The starting design was a 94-residue minibinder modelled against a histidine phosphatase family protein from the Terrabacteria group.

Target sequence: MELLLVRHALPVRVVNSATGVVTKPVLSSLGWRQARAVADWLAGTMPGGPPTEQVDAVYASTFSRARQTAEPLAERLDMEVRIEQGLDEYDSDESEYIPVEELKATGDSRWRDLVSGDAIPDLEMFTVQVVAGVDRIIAAHPGQRVVAFCHGGTIAAYMAHLLGLDRVFFFEAAYTSVNRVLAASTGERSLGSLNEIAHLQVAGVPTYLPDG

Starting binder sequence: SDDDEDEAALFDEIDFDNITEDDFDVIIEQELKDSNGDDIYVALMNIKGFLFLEVDTPYDGYLYFMPKKTRKKILKSVAKNNNVDLSEFIKALD

The two are predicted to dock like this:
């Protein structure tokens, strides 16, 4: 089977300009263009793009931004988006979200720990949950091709596990990047690819990659 | 306290988890250069009957709710903070 791990599209935080309150991230209008581009690419409906990937199932994390990124592909394939909690990022988007800017403004030292990865309360447990969630998807879909919409930290944690790396956050997955895992019926797993963004380039859709 | 009228309370009623691409009614959009010379995307749009300004950079993105009384002030503040010309966006409010 082949598993395509796709990072959610460009998020936007909503600001109530009357109160200054910031809400949890959802897709921006540009993020919807990115989600549509990866959907057209994988469904084989993009002019100048490849033929259909023959996708058998679509998964997302519990986070709104991942579910929203999955919707255009699921609609094109006439599929429901299946939820896998093991695909969730290391934060808790559904219960509370504190942006780094707010942590800095209030003098909360957690912003430094967040950027370094030390802010993840249990990085080992995060990796265990991600691996278990990906393993459930692979086990449920022998001989199939599955697309799972998730997060940069999630993708990095799984790929670090796959490659036997000690550094969990070893690369930055671009928005809507496709990252492929090949899972043989014999139990072997290999890295197919990292950070595919050709759909954005062909569609002329901005990537807005962070330059660290 | 919230001294703005009912718009602040109406903002809290918007269910952003159930907003889809079709709910974004873009009035005007442009790709511009910010103060660092990076491309930014700016869009004025209606979402569920409320006016918003989206500002996306290579690093982050914000969707600003625009209360009726402060729309031009918000546009001017965004223009100043990013050193961009939003005069066409200001015209679109008229």
């Amino acid at each position: 089977m082949e598993l395509l791990l796709v990072r959610h599209a460009l998020p936007v935080r909503v600001v109530n300009s009357a109160t200054g309150v910031v809400t949890k991230p959802v897709l921006s209008s540009l993020g919807w263009r990115q989600a549509r581009a990866v959907a057209d690419w994988l469904a084989g409906t993009m002019p100048g793009g490849p033929p259909t990937e023959q996708v058998d199932a679509v998964y997302a994390s519990t986070f709104s931004r991942a579910r929203q990124t999955a919707e255009p592909l699921a609609e094109r394939l006439d599929m429901e988006v299946r939820i896998e909690q093991g695909l969730d990022e290391y934060d808790s988007d559904e219960s509370e979200y504190i942006p780094v800017e707010e942590l800095k403004a209030t003098g909360d030292s957690r912003w430094r720990d967040l950027v370094s990865g030390d802010a993840i309360p249990d990085l080992e447990m995060f990796t265990v949950q991600v691996v278990a969630g990906v393993d459930r998807i692979i086990a449920a879909h022998p001989g199939q091709r599955v697309v799972a919409f998730c997060h940069g930290g999630t993708i990095a944690a799984y790929m670090a596990h796959l490659l036997g790396l000690d550094r969990v956050f070893f690369f930055e997955a671009a928005y809507t990047s496709v990252n492929r895992v090949l899972a043989a019926s014999t139990g072997e797993r290999s890295l197919g690819s990292l950070n595919e963004i050709a759909h954005l380039q062909v569609a002329g859709v901005p990537t807005y990659l962070p330059d660290g | 306290s919230d001294d703005d009228e009912d718009e602040a309370a109406l903002f809290d009623e918007i269910d952003f988890d159930n907003i889809t691409e079709d709910d974004f009614d873009v009035i005007i959009e442009q790709e511009l250069k910010d103060s660092n010379g990076d491309d930014i995307y700016v869009a004025l749009m209606n979402i569920k009957g409320f006016l918003f300004l989206e500002v996306d950079t290579p690093y982050d993105g914000y969707l600003y709710f625009m209360p009726k009384k402060t729309r031009k002030k918000i546009l001017k503040s965004v223009a100043k903070n990013n050193n961009v010309d939003l005069s066409e966006f200001i015209k679109a409010l008229d």

The binder's fourth strand paired with a target strand, with G61, L63 and F65 forming backbone hydrogen bonds to target R13 and V15. Binder F11, F16, Y62, L63 and Y64 covered the valines of that strand, V12, V14 and V15. Nearby, binder F24, Y41 and E54 met target S28, S29, L30 and W32 at the start of a helix, while binder D17 and E21 formed salt bridges with target K24 and R36, respectively. All structures and effects on binding were computed, and none was measured.

## Step 1: E54Y/F65L

Binder E54 lay against target S28 and hydrogen-bonded to the side chain and backbone of S29. Binder F65 paired with target V15 and touched N16 and S17. The E54Y/F65L variant was predicted to engage the target far less strongly than the baseline did.

No reliable bound arrangement emerged. Replacing a hydrogen-bonding carboxylate with a bulky ring may have disrupted the serine site, although F65L could also have contributed.

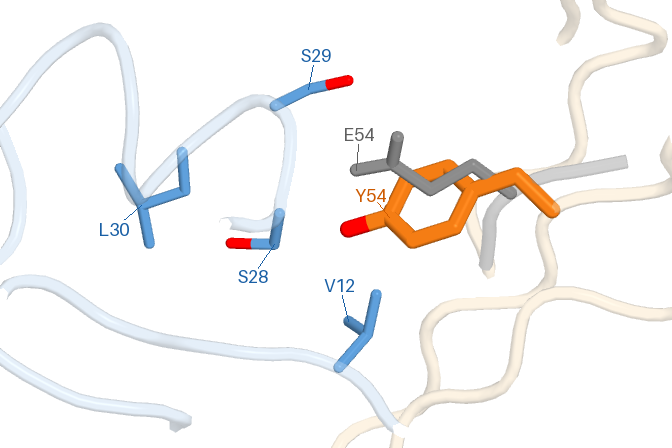
E54Y beside target V12, S28, S29 and L30, with the old side chain gray, the new one orange and target residues blue. Here and below, any dashes link polar atoms that lie close in one sampled model; some don't hold up in repeat predictions, and the text doesn't count them.

## Step 2: E21R/T57Y/F65Q

Binder E21 rested on target W32 and formed a salt bridge with R36. Binder T57 had no stable contact, and F65 touched target N16. The binder with E21R/T57Y/F65Q was a weaker predicted hit than the baseline.

Binder R21 kept target W32 but lost R36, and Y57 only grazed target L209. Binder Q65 preserved its backbone bonds but left target N16. Placing a positive charge near an arginine and removing an aromatic contact were both plausible costs.

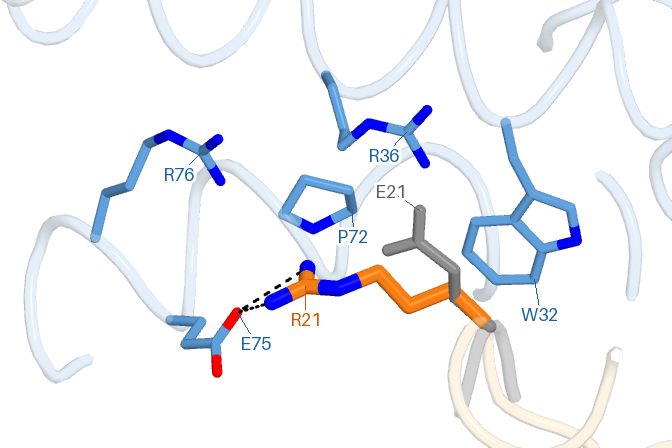
E21R near target W32, R36 and E75.

## Step 3: E54L/T57V/D60E

Binder E54 hydrogen-bonded to target S29, whereas T57 and D60 made no lasting contact. The predicted affinity for E54L/T57V/D60E was compromised.

Binder L54 touched target V12 but, lacking a polar side chain, gave up the bonds to S29. Binder E60 approached the like charge of target E102, and V57 stayed out of contact. Lost hydrogen bonds, repulsion or both could have explained the decline.

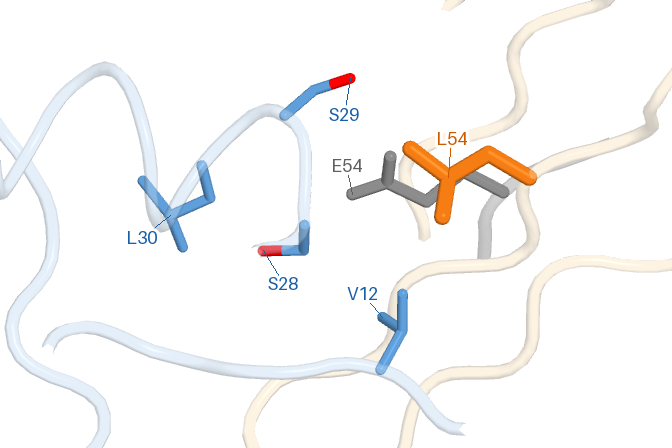
E54L with target V12, S28, S29 and L30.

## Step 4: E21F/Y64F

Binder E21 contacted target W32 and R36, and Y64 leaned on target V15. Upon E21F/Y64F, the modelled complex formed about as readily as before, and the baseline was retained.

Binder F21 lay against both former partners, and F64 still covered target V15. Aromatic packing may have offset the lost salt bridge, and the hydroxyl of binder Y64 appeared dispensable.

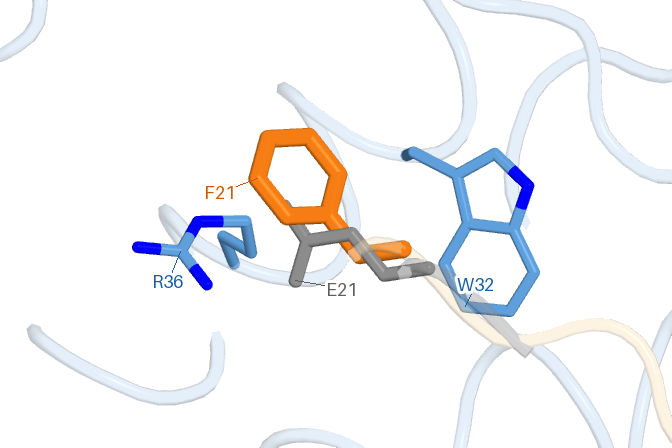
E21F beside target W32 and R36.

## Step 5: T57S/Y59D

Neither binder T57, in the third strand, nor Y59, in the following loop, touched the target consistently. The T57S/Y59D variant was predicted to engage the target more strongly and became the baseline.

Binder S57 still had no stable partner, and D59 only brushed target P99 and E102. Elsewhere, binder E29 gained a salt bridge with target R33, binder M45 met target S29, and binder E54 added a hydrogen bond to the target L30 backbone. The smaller side chains may have let the binder settle against the helix.

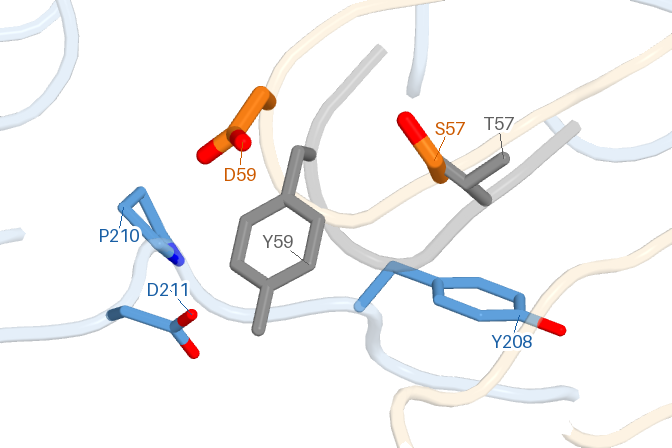
T57S/Y59D near target Y208, P210 and D211.

## Step 6: A8V/D17N/E29W

Binder A8 skimmed target N16, A18 and T19. Binder D17 bonded to target K24 and S64, and binder E29 paired with target R33. With A8V/D17N/E29W, the binder was a comparable predicted hit, and the baseline stood.

Binder V8 remained peripheral, N17 kept the hydrogen bond to target S64, and W29 had no stable contact. Two salt bridges disappeared without evident cost, suggesting that neither was essential.

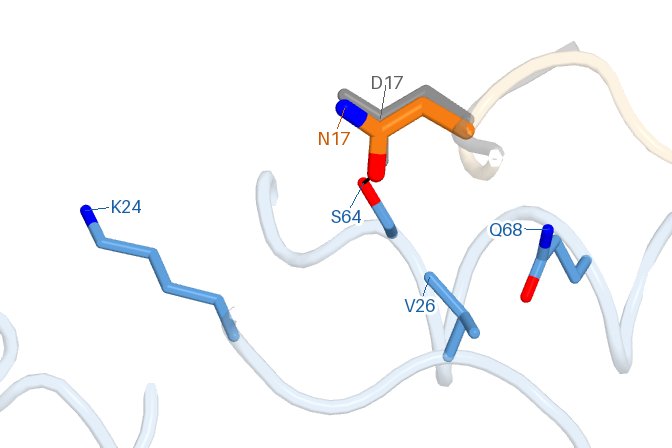
D17N among target K24, V26, S64 and Q68.

## Step 7: Y41S/Y64L

Binder Y41 rested against target L30 and made a backbone hydrogen bond with Y208, while binder Y64 covered target V15. The computed affinity for Y41S/Y64L was reduced.

Binder S41 lost both interactions and retained only a faint contact with target Y208. Binder L64 kept target V15 and also reached W111, so uncovering the hydrophobic target L30 seemed the likelier cause.

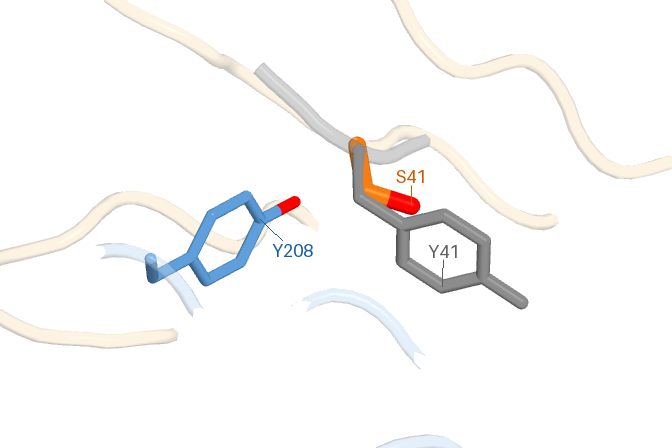
Y41S near target Y208, with the old binder superimposed on the new pose.

## Step 8: A8S/P58Q

Binder A8 lay at the edge of the target N16 region, and P58 grazed target L209. Upon A8S/P58Q, the complex was expected to form about as readily, leaving the baseline unchanged.

Binder S8 hydrogen-bonded to target N16, Q58 brushed target Y208 and D211, and binder D59 met target E101. These additions at the rim probably offered little over contact with water.

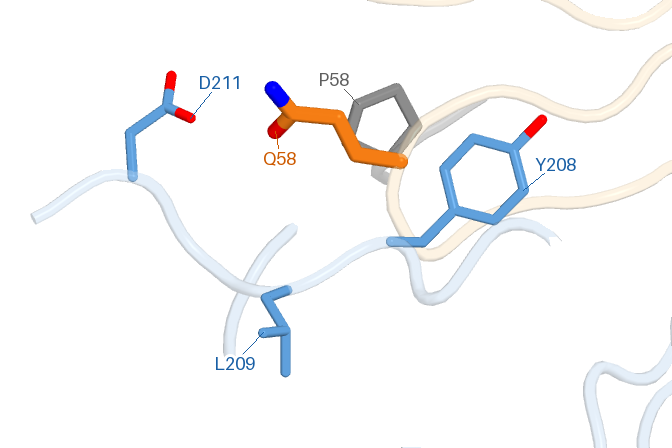
P58Q near target Y208, L209 and D211.

## Step 9: I19V/D39E/L63I

Binder I19 lightly touched target W32 and Q68, as D39 did target Y208. Binder L63 covered target V12 and V14 and paired with R13 and V15. The I19V/D39E/L63I variant engaged the target less strongly in the prediction.

All three positions kept their partners. Binder F52 and P58 gained contacts with target V14 and P210, respectively, while binder E54 lost its bond to target L30. These small shifts did not clearly explain the result.

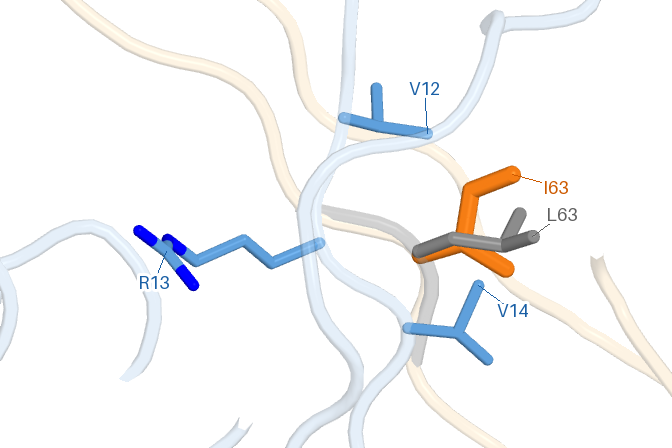
L63I beside target V12, R13 and V14, with the old binder superimposed on the new pose.

## Step 10: F16A/E21D

Binder F16 sat against target V14 and V26, with a backbone hydrogen bond to Q68. Binder E21 contacted target W32 and R36. The binder with F16A/E21D was a weaker modelled hit.

Binder D21 preserved both interactions, but A16 left target V14 and only skimmed V26 and Q68. Binder D17 gained a salt bridge with target R67, while binder E29 and E54 lost their bonds to target R33 and L30. Removing the ring from the two valines was the likeliest cost.

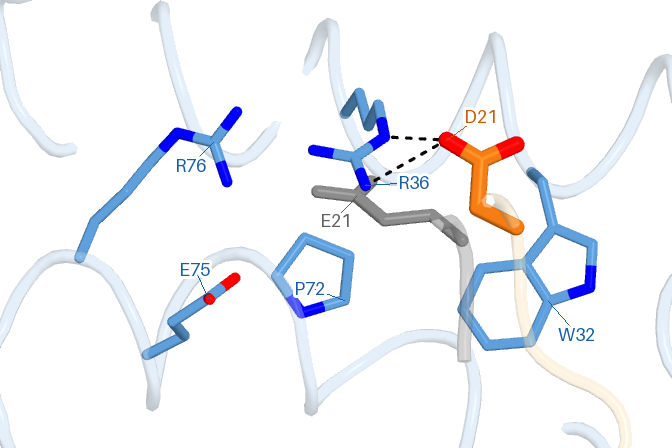
E21D near target W32, R36 and E75.

## Step 11: D17N/E21Q

Binder D17 and E21 held salt bridges with target K24 and R36, respectively. The predicted affinity for D17N/E21Q was essentially unaltered, and the baseline was kept.

Binder N17 still hydrogen-bonded to target S64, and Q21 lay against target W32 and hydrogen-bonded to R36. Neutral amides apparently sufficed at both sites.

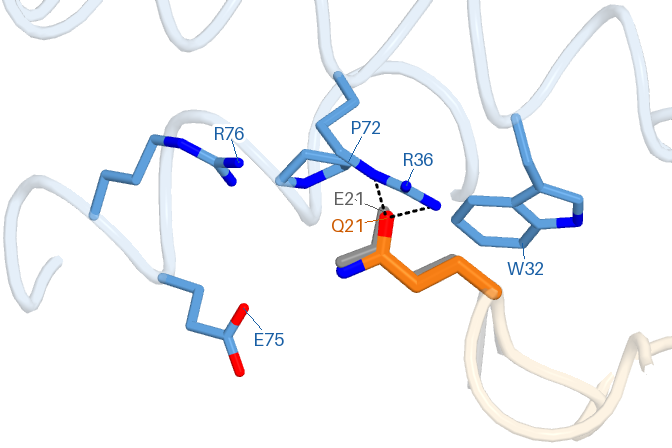
E21Q beside target W32, R36 and E75.

## Step 12: F16Y/D39E/E54H

Binder F16 covered target V14 and V26, D39 grazed target Y208, and E54 hydrogen-bonded to target S29 and L30. Upon F16Y/D39E/E54H, the modelled complex formed far less readily.

The binder could not be placed with confidence. As in steps 1 and 3, a decline accompanied the loss of binder E54, whose carboxylate was well suited to accepting backbone hydrogen bonds. A hydroxyl introduced near the target valines by F16Y may have added to it.

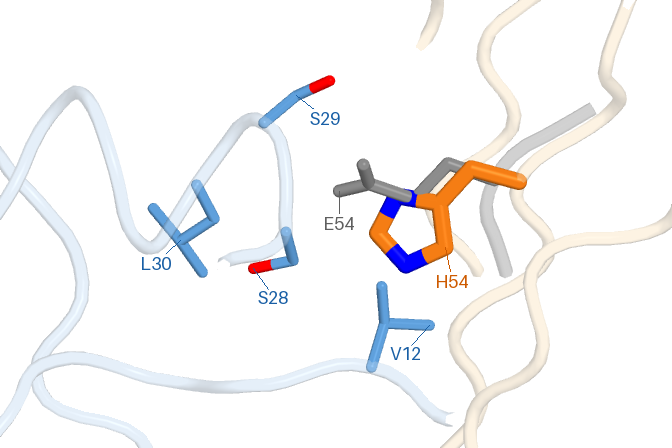
E54H with target V12, S28, S29 and L30.

## Step 13: F11L/E21Q/D56K

Binder F11 touched target V14 and N16, E21 paired with target R36, and D56 lay against target L10. The F11L/E21Q/D56K variant was predicted to engage the target far less strongly.

Binder L11 lost target V14, and Q21 turned from target R36 to E75, which binder D22 also approached with its like charge. Binder K56 gained target Y208 and a salt bridge with E102. Because E21Q had been tolerated in step 11, the smaller side chain at position 11 or a shift induced by K56 seemed more likely responsible.

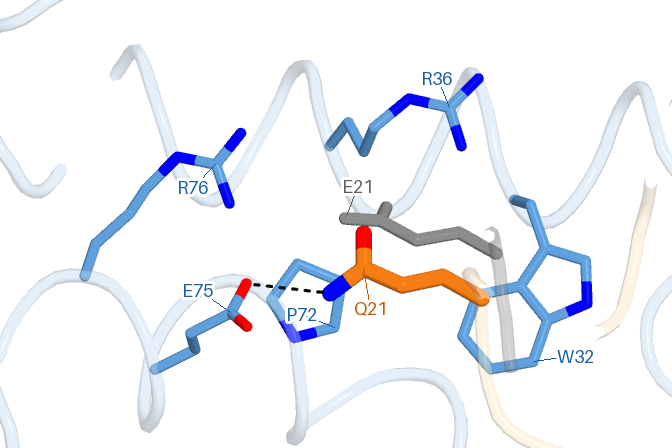
E21Q near target W32, R36 and E75.

## Step 14: D4H/L63Q

Binder D4 brushed target A18, and L63 covered target V12 and V14 within the strand pairing. The binder with D4H/L63Q was a comparable predicted hit and did not replace the baseline.

Binder H4 settled against target A18, and Q63 kept both valine contacts and both backbone partners. Position 63 thus seemed to depend more on its backbone than on a strictly hydrophobic side chain.

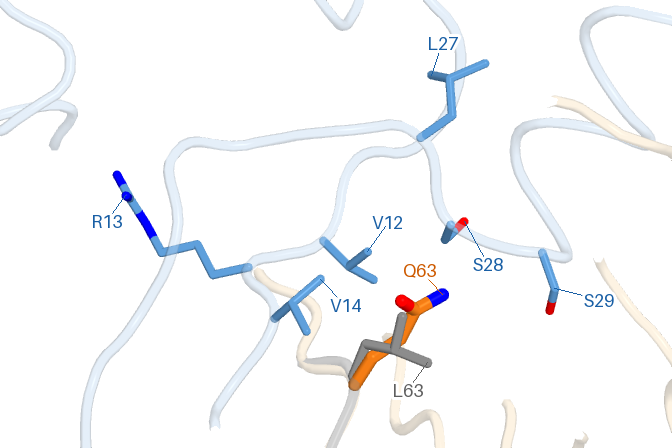
L63Q beside target V12, R13 and V14.

## Step 15: A8E/D56H/Y62L

Binder A8 skimmed the target N16 region, D56 touched target L10, and Y62 lay across target R13 and V15. The predicted affinity for A8E/D56H/Y62L improved, and this variant became the baseline.

Binder E8 hydrogen-bonded to target N16, H56 stayed on target L10, and L62 kept only target V15. Binder F65 lost its bond to target S17. Because S8 had bonded to the same asparagine without benefit, a better match of H56 or L62 to these nonpolar partners was plausible, though neither was tested alone.

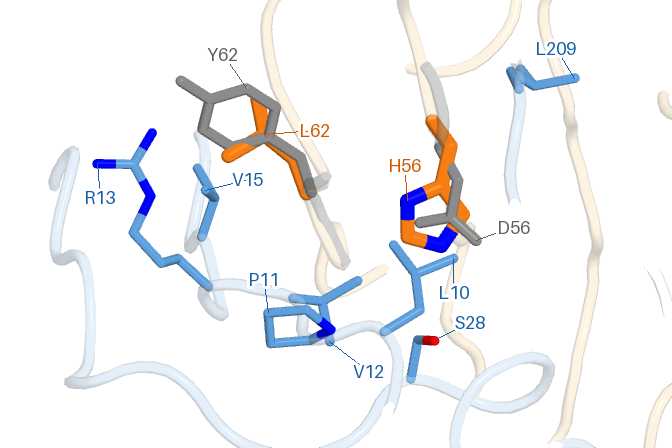
D56H/Y62L near target L10, R13 and V15.

## Step 16: F16W/G61N

Binder F16 covered target V14 and V26, and G61 paired with target R13 through its backbone. Upon F16W/G61N, the complex was predicted to form more readily, and both edits were kept.

Binder W16 retained the same partners. Binder N61 preserved the pairing and added backbone and side-chain hydrogen bonds with target E102, while binder D59 reached target T106. The larger ring may have covered the valines better, and the amide offered a donor to the glutamate, but their contributions could not be separated.

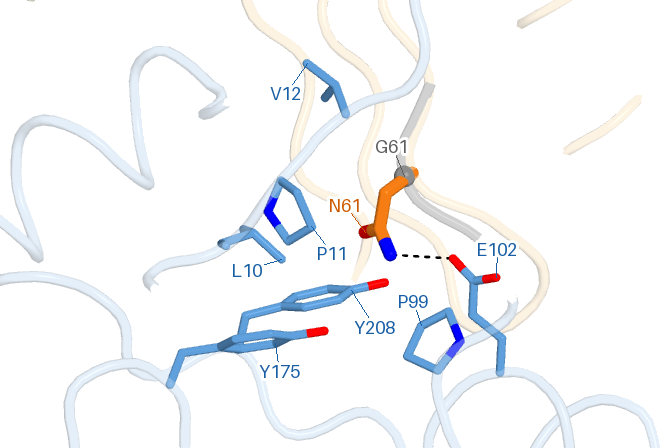
G61N near target V12, P99 and E102.

## Final design and target preferences

The best design carried A8E/F16W/D56H/T57S/Y59D/G61N/Y62L. It was predicted to bind far better than the starting design, with a confidently modelled interface.

Final binder sequence: SDDDEDEEALFDEIDWDNITEDDFDVIIEQELKDSNGDDIYVALMNIKGFLFLEVHSPDDNLLYFMPKKTRKKILKSVAKNNNVDLSEFIKALD

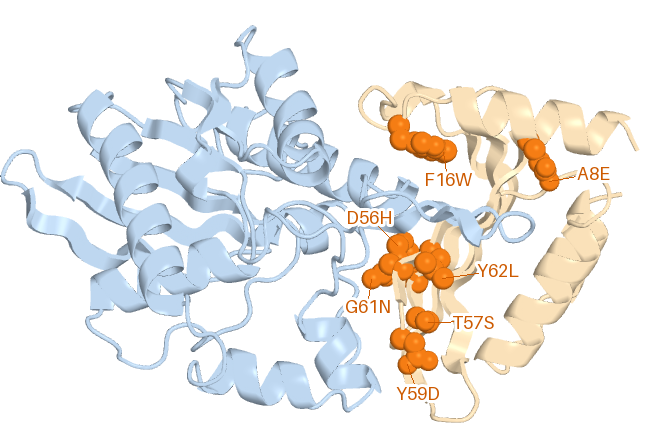
The final complex, with the target pale blue, the binder pale orange and side chains differing from the start as orange spheres.

The predictions favored a binder strand paired with target R13 and V15 through positions 61, 63 and 65, flanked by nonpolar cover for the target valines. That cover came from phenylalanine at binder position 11, phenylalanine or tryptophan at 16, leucine at 62 and an aromatic ring at 64. At the target helix, they favored binder E54 for hydrogen bonds to S29 and L30, with binder Y41 against L30. Histidine at binder position 56, small polar residues at 57 and 59, and asparagine at 61 facing target E102 also accompanied gains. Salt bridges from binder positions 17, 21 and 29 appeared optional.

Since every edit was made in combination, individual roles remained inferences. The predictions argued against replacing binder E54, removing the rings of binder F11, Y41 or F65, or putting alanine or tyrosine at position 16. They also disfavored bringing like charges close to target R36 or E102.